# Reading a nanobody interface on a bacterial nucleotidyltransferase domain

The target was a nucleotidyltransferase domain-containing protein from *Bordetella bronchiseptica*, and the sequence shown may be one domain of it. The binder was a nanobody, a single antibody domain that reaches its target mainly through three loops, CDR1, CDR2 and CDR3.

Target sequence: MRHLDRVIEWLLVALDLADVTGVWLYGSYVRGAPDARDVDVMVRFKDGRADHAVKLRRRIEAEFEREFALPLHAIFLSEKEFREEATRVFVVLREAQRIK

Starting nanobody sequence: QVQLVESGGGLVQAGDSLRLSCAASGLVSSIDVMGWFRQAPGREREFVASIVWRTGKTYGTDSVKGRFAISRDNAKNTMYLQMNSLKPEDTAVYYCAAFRLDSPGDPSIYWGQGTQVTVSS

Modelled complex:
Amino acid sequence: MRHLDRVIEWLLVALDLADVTGVWLYGSYVRGAPDARDVDVMVRFKDGRADHAVKLRRRIEAEFEREFALPLHAIFLSEKEFREEATRVFVVLREAQRIK
Amino acid sequence: QVQLVESGGGLVQAGDSLRLSCAASGLVSSIDVMGWFRQAPGREREFVASIVWRTGKTYGTDSVKGRFAISRDNAKNTMYLQMNSLKPEDTAVYYCAAFRLDSPGDPSIYWGQGTQVTVSS
Repeated sequence: MRHLDRVIEWLLVALDLADVTGVWLYGSYVRGAPDARDVDVMVRFKDGRADHAVKLRRRIEAEFEREFALPLHAIFLSEKEFREEATRVFVVLREAQRIK
Repeated sequence: QVQLVESGGGLVQAGDSLRLSCAASGLVSSIDVMGWFRQAPGREREFVASIVWRTGKTYGTDSVKGRFAISRDNAKNTMYLQMNSLKPEDTAVYYCAAFRLDSPGDPSIYWGQGTQVTVSS
């Protein structure tokens, strides 16, 4: 899992912000599927920070693809959205690995 | 923590109905979502249906829409999956799952042991 370890380390640095309250990896890449074509991440952030979250998402998606030659598909939800969209969270995170 | 026990599986013929039950015990007041997943041999476990505990809002995957209905009985802490118009493609082990959201820790997902549903043509 050397590639996964590099991805985790990079994401931890990129998302080391007080506004980010949780980070989960999920999807076929985390499961080690040989045909994985992207990396999926869910990010929970503080309420009232949507403008900052949009800028951060755009930045990390661009920088990640440049670094790893794989698309990063990021879902950003505020703390409130995390509770309000519990089924979406449940379906996404049923197999996730929390890294932050 | 949370313990989940499924029941109601069995062998049926195409077109039949079955009703699965999932009884939850333990720390049940903290459950945010409950749902059903299924796993056929050689395939990954796939989502079937879920219900949000507080709102009662339900979701179902497209392949079962109109045929399966999820419900709950709050007094018994029990979730149900009514499966109608069963097809051989519905053959799988059906798992109950419970999801608890947290703010400071990891998401908690609890799984039952599964109940076999076999639909013969």

Residues are numbered sequentially along each chain as shown, not by an antibody scheme.

The site combined a greasy helical surface with a good deal of positive charge. Its helical residues were Phe82, Arg83, Glu84, Ala86, Thr87, Val89, Phe90, Leu93 and Arg94, and strands supplied Trp24, Arg44 and Arg98. A binder could meet it with nonpolar side chains, with acids, or with both.

Structures and outcomes alike came from a computer model that judged predicted interfaces; nothing was measured. For the starting design, the model could not place the nanobody on the target with confidence, so its contacts could not be read.

## S50G with P107A

The first variant carried two substitutions: S50G in CDR2 and P107A in CDR3. Together they were computed to be unfavorable, so the starting design remained the best design so far. Neither the old nor the new complex had a trustworthy placement, so contacts cannot explain the result. Both substitutions trimmed a side chain, but the pair does not show which one mattered.

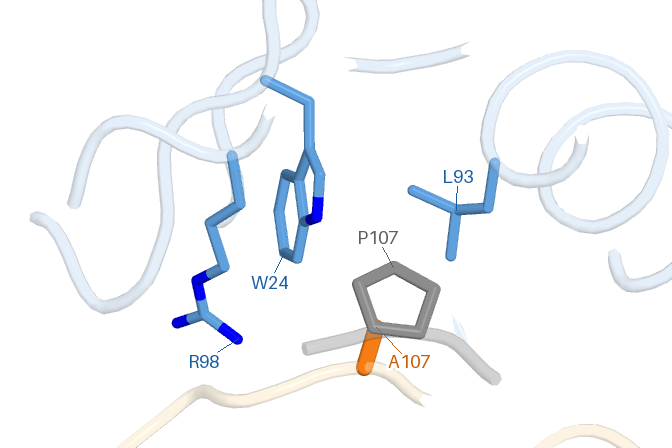
P107A in close-up, with the old side chain in gray, the new one in orange, and target residues Trp24, Leu93 and Arg98 in blue. The close-ups each come from a single predicted structure, whose polar contacts are dashed; the text counts only contacts that most of the models share.

## F99L

The next variant changed one CDR3 residue, replacing the aromatic ring of Phe99 with the smaller, branched side chain of leucine. The substitution was computed to be strongly favorable and was carried forward. Phe99 had no readable contacts, whereas Leu99 lay against the target's Val89 and Phe90. Leucine is still greasy but less bulky than phenylalanine, which may have let it fit this nonpolar patch better.

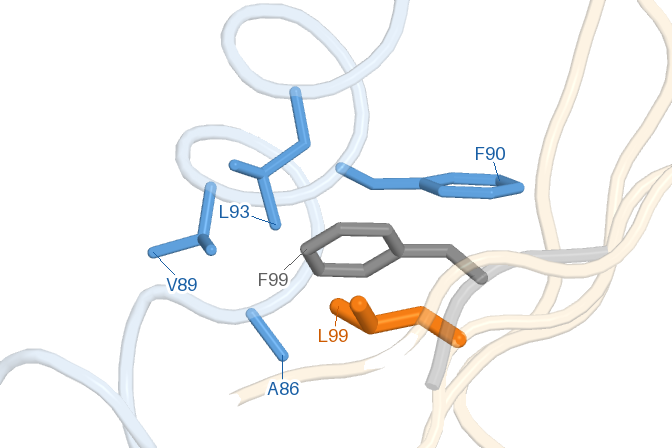
F99L in close-up, with target residues Ala86, Val89, Phe90 and Leu93.

## G35P with V52L

Here G35P in CDR1 was combined with V52L in CDR2. The pair was computed to be strongly favorable, and both substitutions joined the best design so far.

Gly35 had only grazed the target's Phe90, while Pro35 settled against it. Val52 had brushed Thr87, while the longer Leu52 reached Ala86. Nearby, the binder's Phe47 and Ser50 both gained contact with Thr87.

There were costs. Val33 lost its contact with Phe90, and the binder's Glu44 lost a salt bridge with the target's Arg31. Arg45 gave up a backbone hydrogen bond to Arg94 and now sat near that residue with the same charge. The added nonpolar contact probably outweighed these losses, though the pair does not divide the credit.

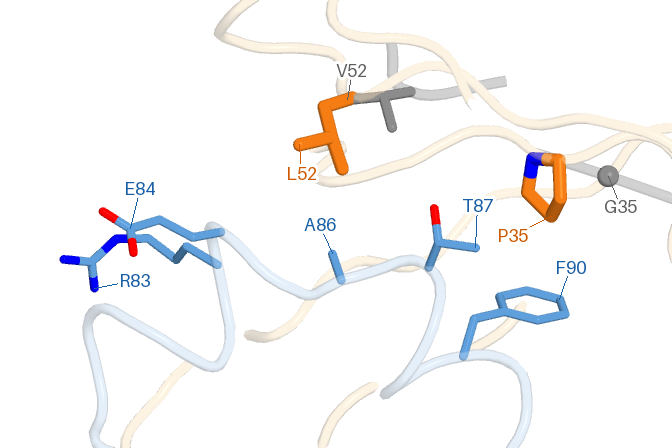
G35P and V52L in close-up, with target residues Arg83, Glu84, Ala86, Thr87 and Phe90.

## D32T with P104E

This variant joined D32T in CDR1 to P104E in CDR3. It was computed to be favorable, a plain gain rather than a large one, and both substitutions were kept.

The edited residues themselves explain little. Asp32 had only skimmed Arg83 and Ala86, and Thr32 did the same. Pro104 had made a backbone hydrogen bond to the target's Arg44, but Glu104 held no steady contact. Ser103 also lost a hydrogen bond to Glu79.

The gains lay elsewhere in the binder: Val33 met Phe90, Leu99 met Val89, and Pro107 met Phe82. This wider nonpolar contact may account for the improvement, but neither substitution can be given the credit alone.

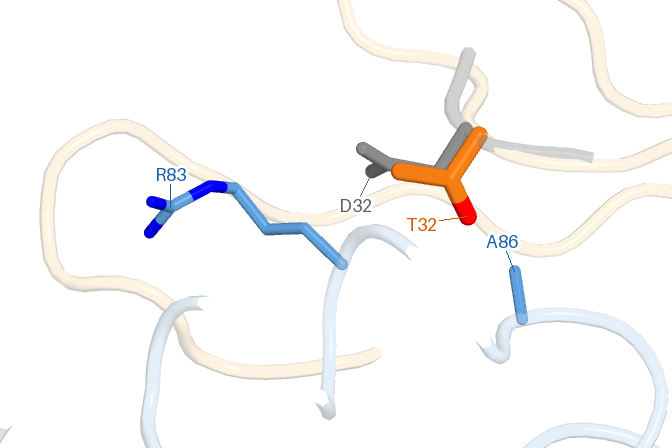
D32T in close-up, with target residues Arg83 and Ala86.

## Y59R with A97G

Y59R in CDR2 was tried with A97G in CDR3. The combination was computed to be about neutral, so the best design so far stood unchanged. Tyr59 had just touched Thr87, and Arg59 made fuller contact with it. Ala97 had rested on Phe90, which Gly97 barely reached. The binder's Trp111 also gained contact with Arg94. Gains and losses may have balanced, but a paired test cannot confirm that.

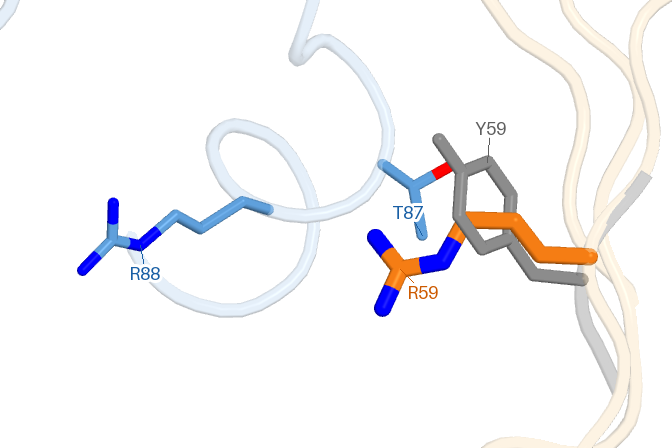
Y59R in close-up, with target residues Thr87 and Arg88.

## P35K with L52Y

Two positions from an earlier step were revisited, with P35K in CDR1 and L52Y in CDR2. The variant was computed to be strongly unfavorable, and neither substitution was kept. Pro35 had rested on Phe90 and Leu52 on Ala86; with both replaced, the model no longer found a placement it could trust. Lysine brings charge and length to a greasy contact, and tyrosine brings bulk. Either could plausibly have done the damage.

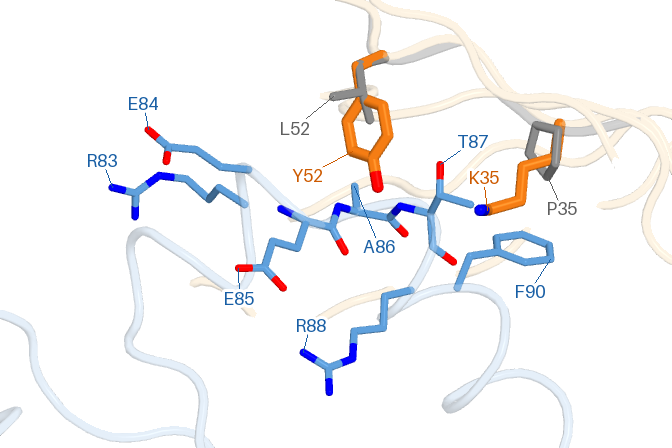
P35K and L52Y laid onto the earlier design's pose, with target residues Arg83, Glu84, Glu85, Ala86, Thr87, Arg88 and Phe90.

## A97V

A single CDR3 substitution, A97V, enlarged a small side chain while keeping it nonpolar. It was computed to be strongly unfavorable, and alanine stayed in the best design so far. Ala97 had rested on the target's Phe90, but with Val97 the confident placement disappeared. Since greasiness was preserved, the likelier problem is size: there may be little spare room here.

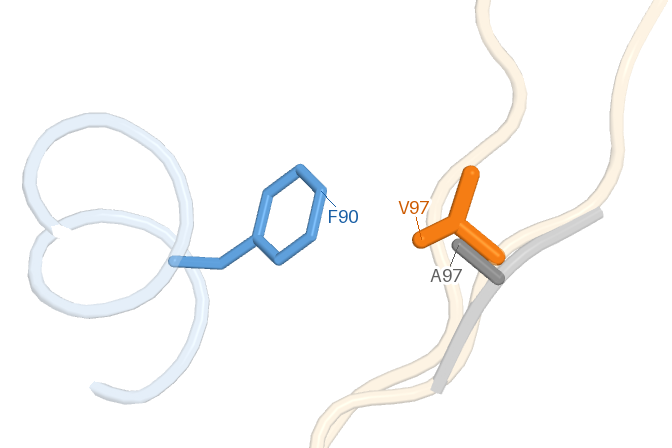
A97V in close-up, with target residue Phe90.

## T32W with S50N

T32W in CDR1 was paired with S50N in CDR2. The model computed this variant to be strongly unfavorable, so threonine and serine remained. The listed contacts do not show why. Trp32 made fuller contact with Arg83 than Thr32 had, and Asn50 kept both the hydrogen bond and the packing that Ser50 had made with Thr87. More contact at one residue did not make a better predicted interface, and the pair leaves the fault unassigned.

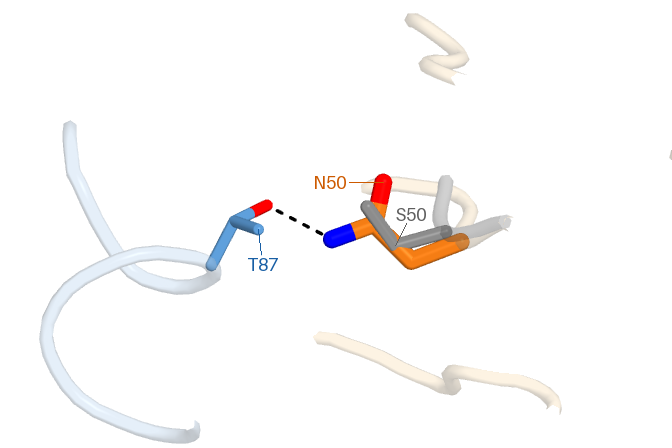
S50N in close-up, with target residue Thr87.

## P35W

P35W, tested alone, put a large aromatic side chain in CDR1. The substitution was computed to be strongly unfavorable, and proline was retained. Pro35 had sat against Phe90; with Trp35 the predicted placement became unreliable. Tryptophan can pair well with another aromatic ring, so its size is the more likely obstacle.

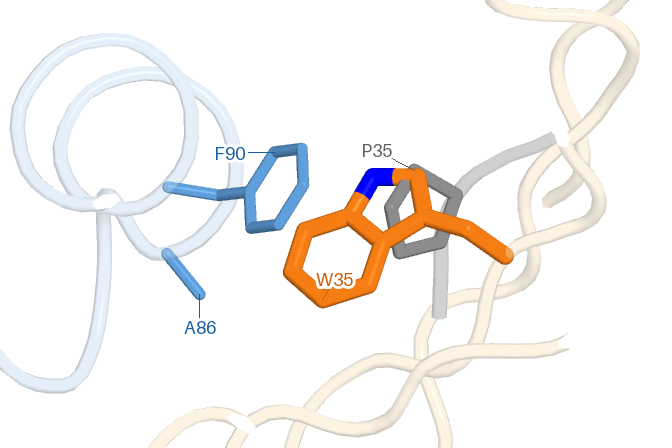
P35W in close-up, with target residues Ala86 and Phe90.

## Y59L with I109L

Y59L in CDR2 came with I109L in CDR3. This variant was computed to be about neutral, and the best design so far was not replaced. Leu59 made more contact with Thr87 than Tyr59 had. Leu109 kept the contacts Ile109 had made with Phe90, Leu93 and Arg94, as might be expected of two nonpolar side chains of equal size. Around them, Leu99 gained Ala86 but lost Phe90, and Val33 also lost Phe90.

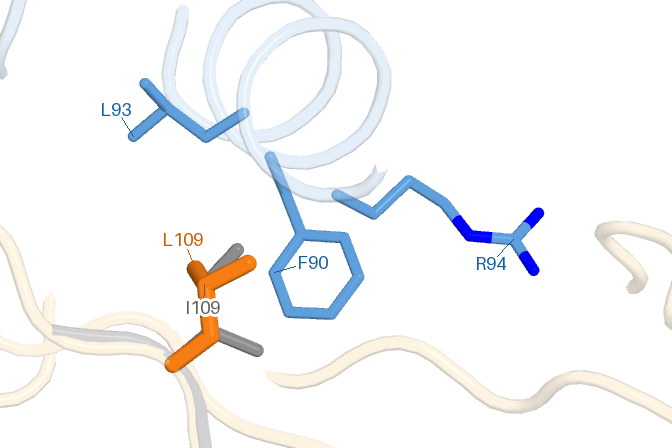
I109L in close-up, with target residues Phe90, Leu93 and Arg94.

## P35G with L52V

P35G and L52V together restored the original residues in CDR1 and CDR2, now alongside the later changes. The pair was computed to be strongly unfavorable, and Pro35 and Leu52 stayed.

Gly35 only skimmed Phe90, and Val52 only touched Thr87 where Leu52 had rested on Ala86. The salt bridge between the binder's Glu44 and the target's Arg31 returned, Phe47 met Val91, and Ser50 met Phe90. In exchange, Leu101 lost Phe82, Ile109 lost Arg94, and Trp111 lost Phe90. The smaller side chains probably gave up useful nonpolar contact that the salt bridge did not repay.

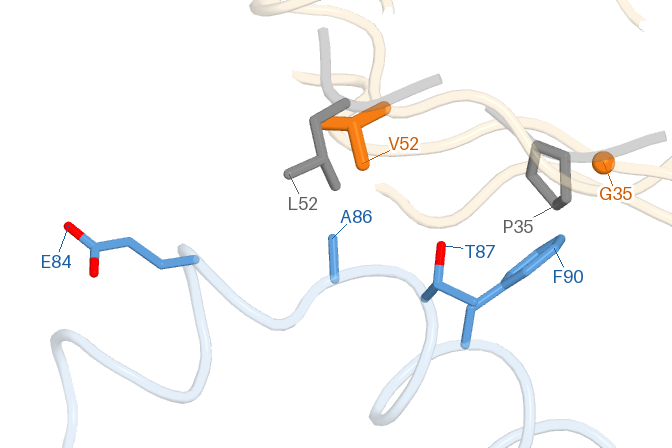
P35G and L52V in close-up, with target residues Glu84, Ala86, Thr87 and Phe90.

## L99R

L99R was a single CDR3 substitution that exchanged a greasy side chain for a long, positively charged one. It was computed to be strongly unfavorable, and leucine was kept. Leu99 had packed against Val89 and Phe90, whereas Arg99 left no dependable placement. A positive charge is a poor match for that nonpolar patch, especially on a target surface already rich in arginine.

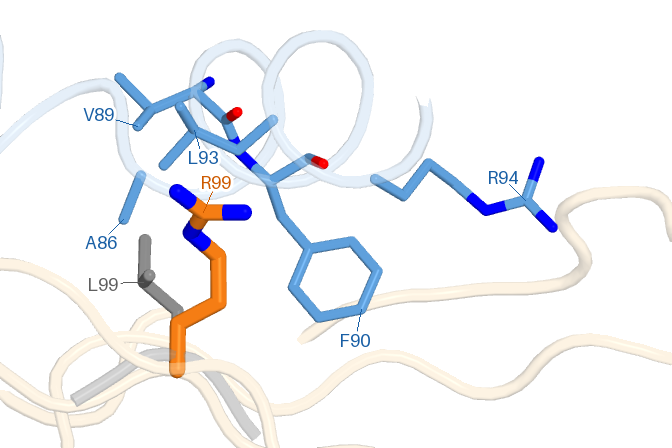
L99R laid onto the earlier design's pose, with target residues Ala86, Val89, Phe90, Leu93 and Arg94.

## I109G

I109G, also tested alone in CDR3, removed a whole nonpolar side chain. The result was computed to be strongly unfavorable, leaving isoleucine in place. Ile109 had covered Phe90, Leu93 and Arg94, but Gly109 only brushed Phe90. Val33 lost its contact with Phe90 as well. The simplest inference is that the interface needed the greasy surface that glycine lacks.

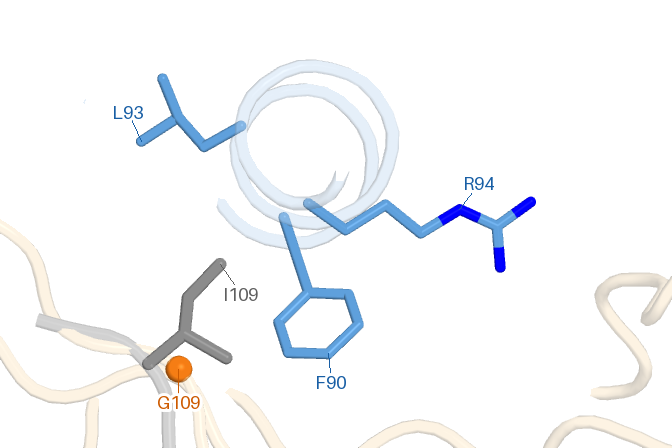
I109G in close-up, with target residues Phe90, Leu93 and Arg94.

## T32R with A98P

T32R in CDR1 was combined with A98P in CDR3. The two were computed to be strongly unfavorable, and both were set aside. Thr32 had lightly touched Arg83 and Ala86, and Ala98 had done the same with Phe90; the variant had no placement firm enough to interpret. Arginine would bring positive charge near the target's Arg83, a plausible source of repulsion, but A98P may have been equally to blame.

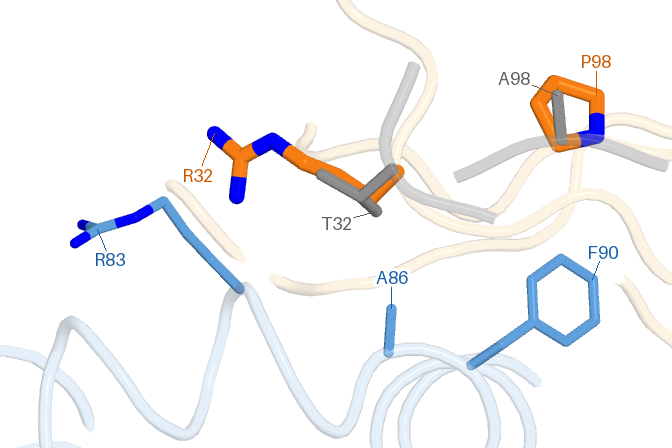
T32R and A98P laid onto the earlier design's pose, with target residues Arg83, Ala86 and Phe90.

## L99N with L101F

Two CDR3 leucines changed at once, through L99N and L101F. The variant was computed to be strongly unfavorable, so both leucines remained. Leu99 had rested on Val89 and Phe90, and Leu101 on Phe82 and Arg83; after the change, no contacts could be read with confidence. Asparagine's polarity suits a greasy patch poorly, which may explain part of the loss. The effect of L101F cannot be separated from it.

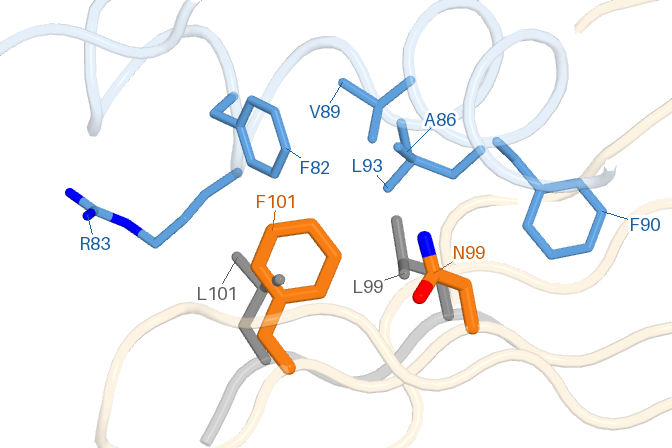
L99N and L101F in close-up, with target residues Phe82, Arg83, Ala86, Val89, Phe90 and Leu93.

## Y59F

Y59F removed only the hydroxyl group from the CDR2 tyrosine. It was computed to be about neutral, and the best design so far kept Tyr59. Both side chains touched the target's Thr87 only lightly. With so little contact before or after, the hydroxyl probably contributed little.

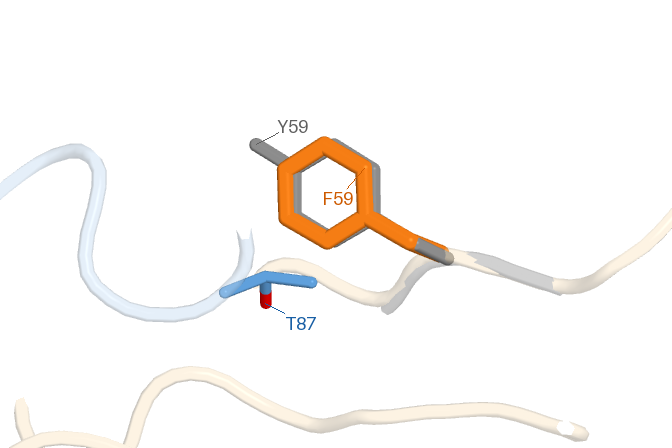
Y59F in close-up, with target residue Thr87.

## V33I with P35G

V33I and P35G were both in CDR1. Their combination was computed to be strongly unfavorable, and neither was adopted. Ile33 kept Val33's contacts with Ala86, Thr87 and Phe90, while Gly35 was reduced to a light touch on Phe90.

The binder's Glu44 again formed a salt bridge with Arg31, Phe47 met Val91, and Ser50 met Phe90. Against that, Leu99 lost Val89, Leu101 lost Phe82, and Ile109 lost Arg94. The loss of proline's nonpolar surface is a reasonable suspect, but V33I was not tested separately.

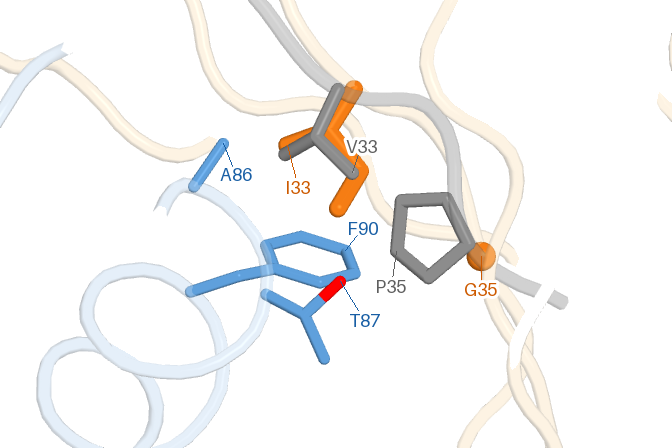
V33I and P35G in close-up, with target residues Ala86, Thr87 and Phe90.

## V33M with I109R

V33M in CDR1 accompanied I109R in CDR3. This variant was computed to be strongly unfavorable, so valine and isoleucine stayed. Val33 had contacted Ala86, Thr87 and Phe90, and Ile109 had contacted Phe90, Leu93 and Arg94. The replacements left no reliable placement. Arg109 would bring positive charge toward the target's Arg94, a likely handicap, though V33M may also have contributed.

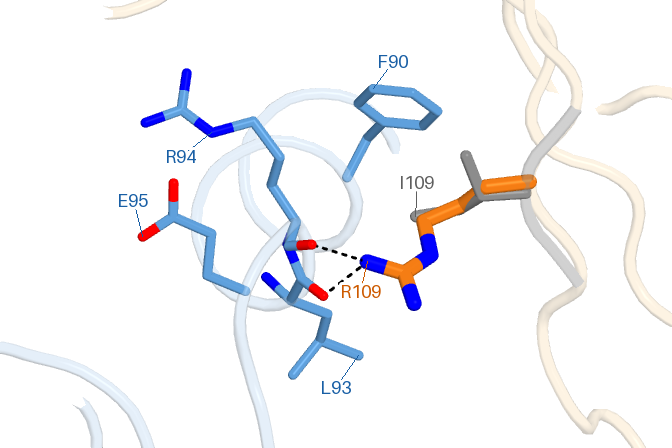
I109R in close-up, with target residues Phe90, Leu93, Arg94 and Glu95.

## The best design overall

The best design overall was the one reached with D32T and P104E, which also carried F99L, G35P and V52L. It was computed to be strongly favorable relative to the start, with a confidently predicted interface.

Final nanobody sequence: QVQLVESGGGLVQAGDSLRLSCAASGLVSSITVMPWFRQAPGREREFVASILWRTGKTYGTDSVKGRFAISRDNAKNTMYLQMNSLKPEDTAVYYCAALRLDSEGDPSIYWGQGTQVTVSS

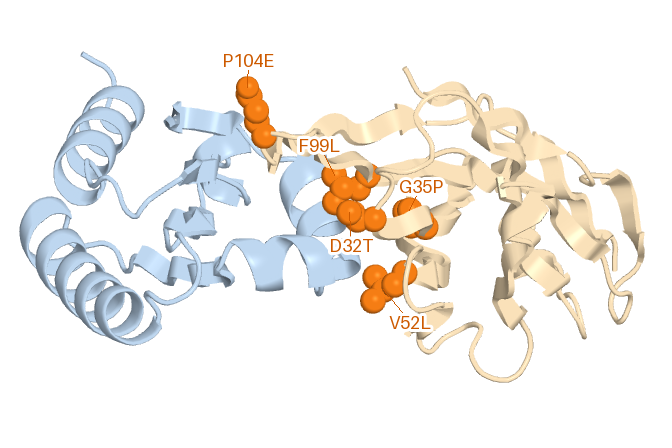
The whole final complex, with the target in pale blue, the binder in pale orange, and side chains that differ from the start as orange spheres.

## What this target wants from a binder

The predictions favored a nonpolar surface shaped to fit around the target's Phe90. In CDR3, position 99 carried the clearest lesson: leucine was preferred to phenylalanine, and arginine was strongly disfavored. Asparagine also failed there, though alongside L101F. Position 109 needed a greasy side chain. Isoleucine served well, leucine appeared acceptable in a paired test, and glycine was strongly disfavored. Arginine failed there only in company.

Small residues mattered too. At position 97, alanine was favored over the larger valine, while glycine was tolerated alongside Y59R. At position 35 in CDR1, proline looked like the best compromise: tryptophan failed alone, and lysine and glycine failed in pairs. Leucine at position 52 in CDR2 was supported by its contact with Ala86, but it was always changed together with position 35, so its own share remains uncertain.

Position 59 was forgiving. Phenylalanine was neutral alone, and arginine and leucine were neutral in pairs, so it offers room to change other properties. At position 32, threonine belonged to a favorable pair, while tryptophan and arginine appeared only in failed ones. That argues for caution there, not a firm rule.

Charge seemed to help mainly at the edges. In the final model, the binder's Asp106 formed a salt bridge with Arg98, and Gly105 made a backbone hydrogen bond to Arg44. Neither residue was varied, so their importance is untested. The binder's Arg45 still sat near the target's Arg94, an untested weak point.

For a next design, the predictions favor keeping the nonpolar core around Phe90, respecting its tight spots, and keeping added positive charge away from it.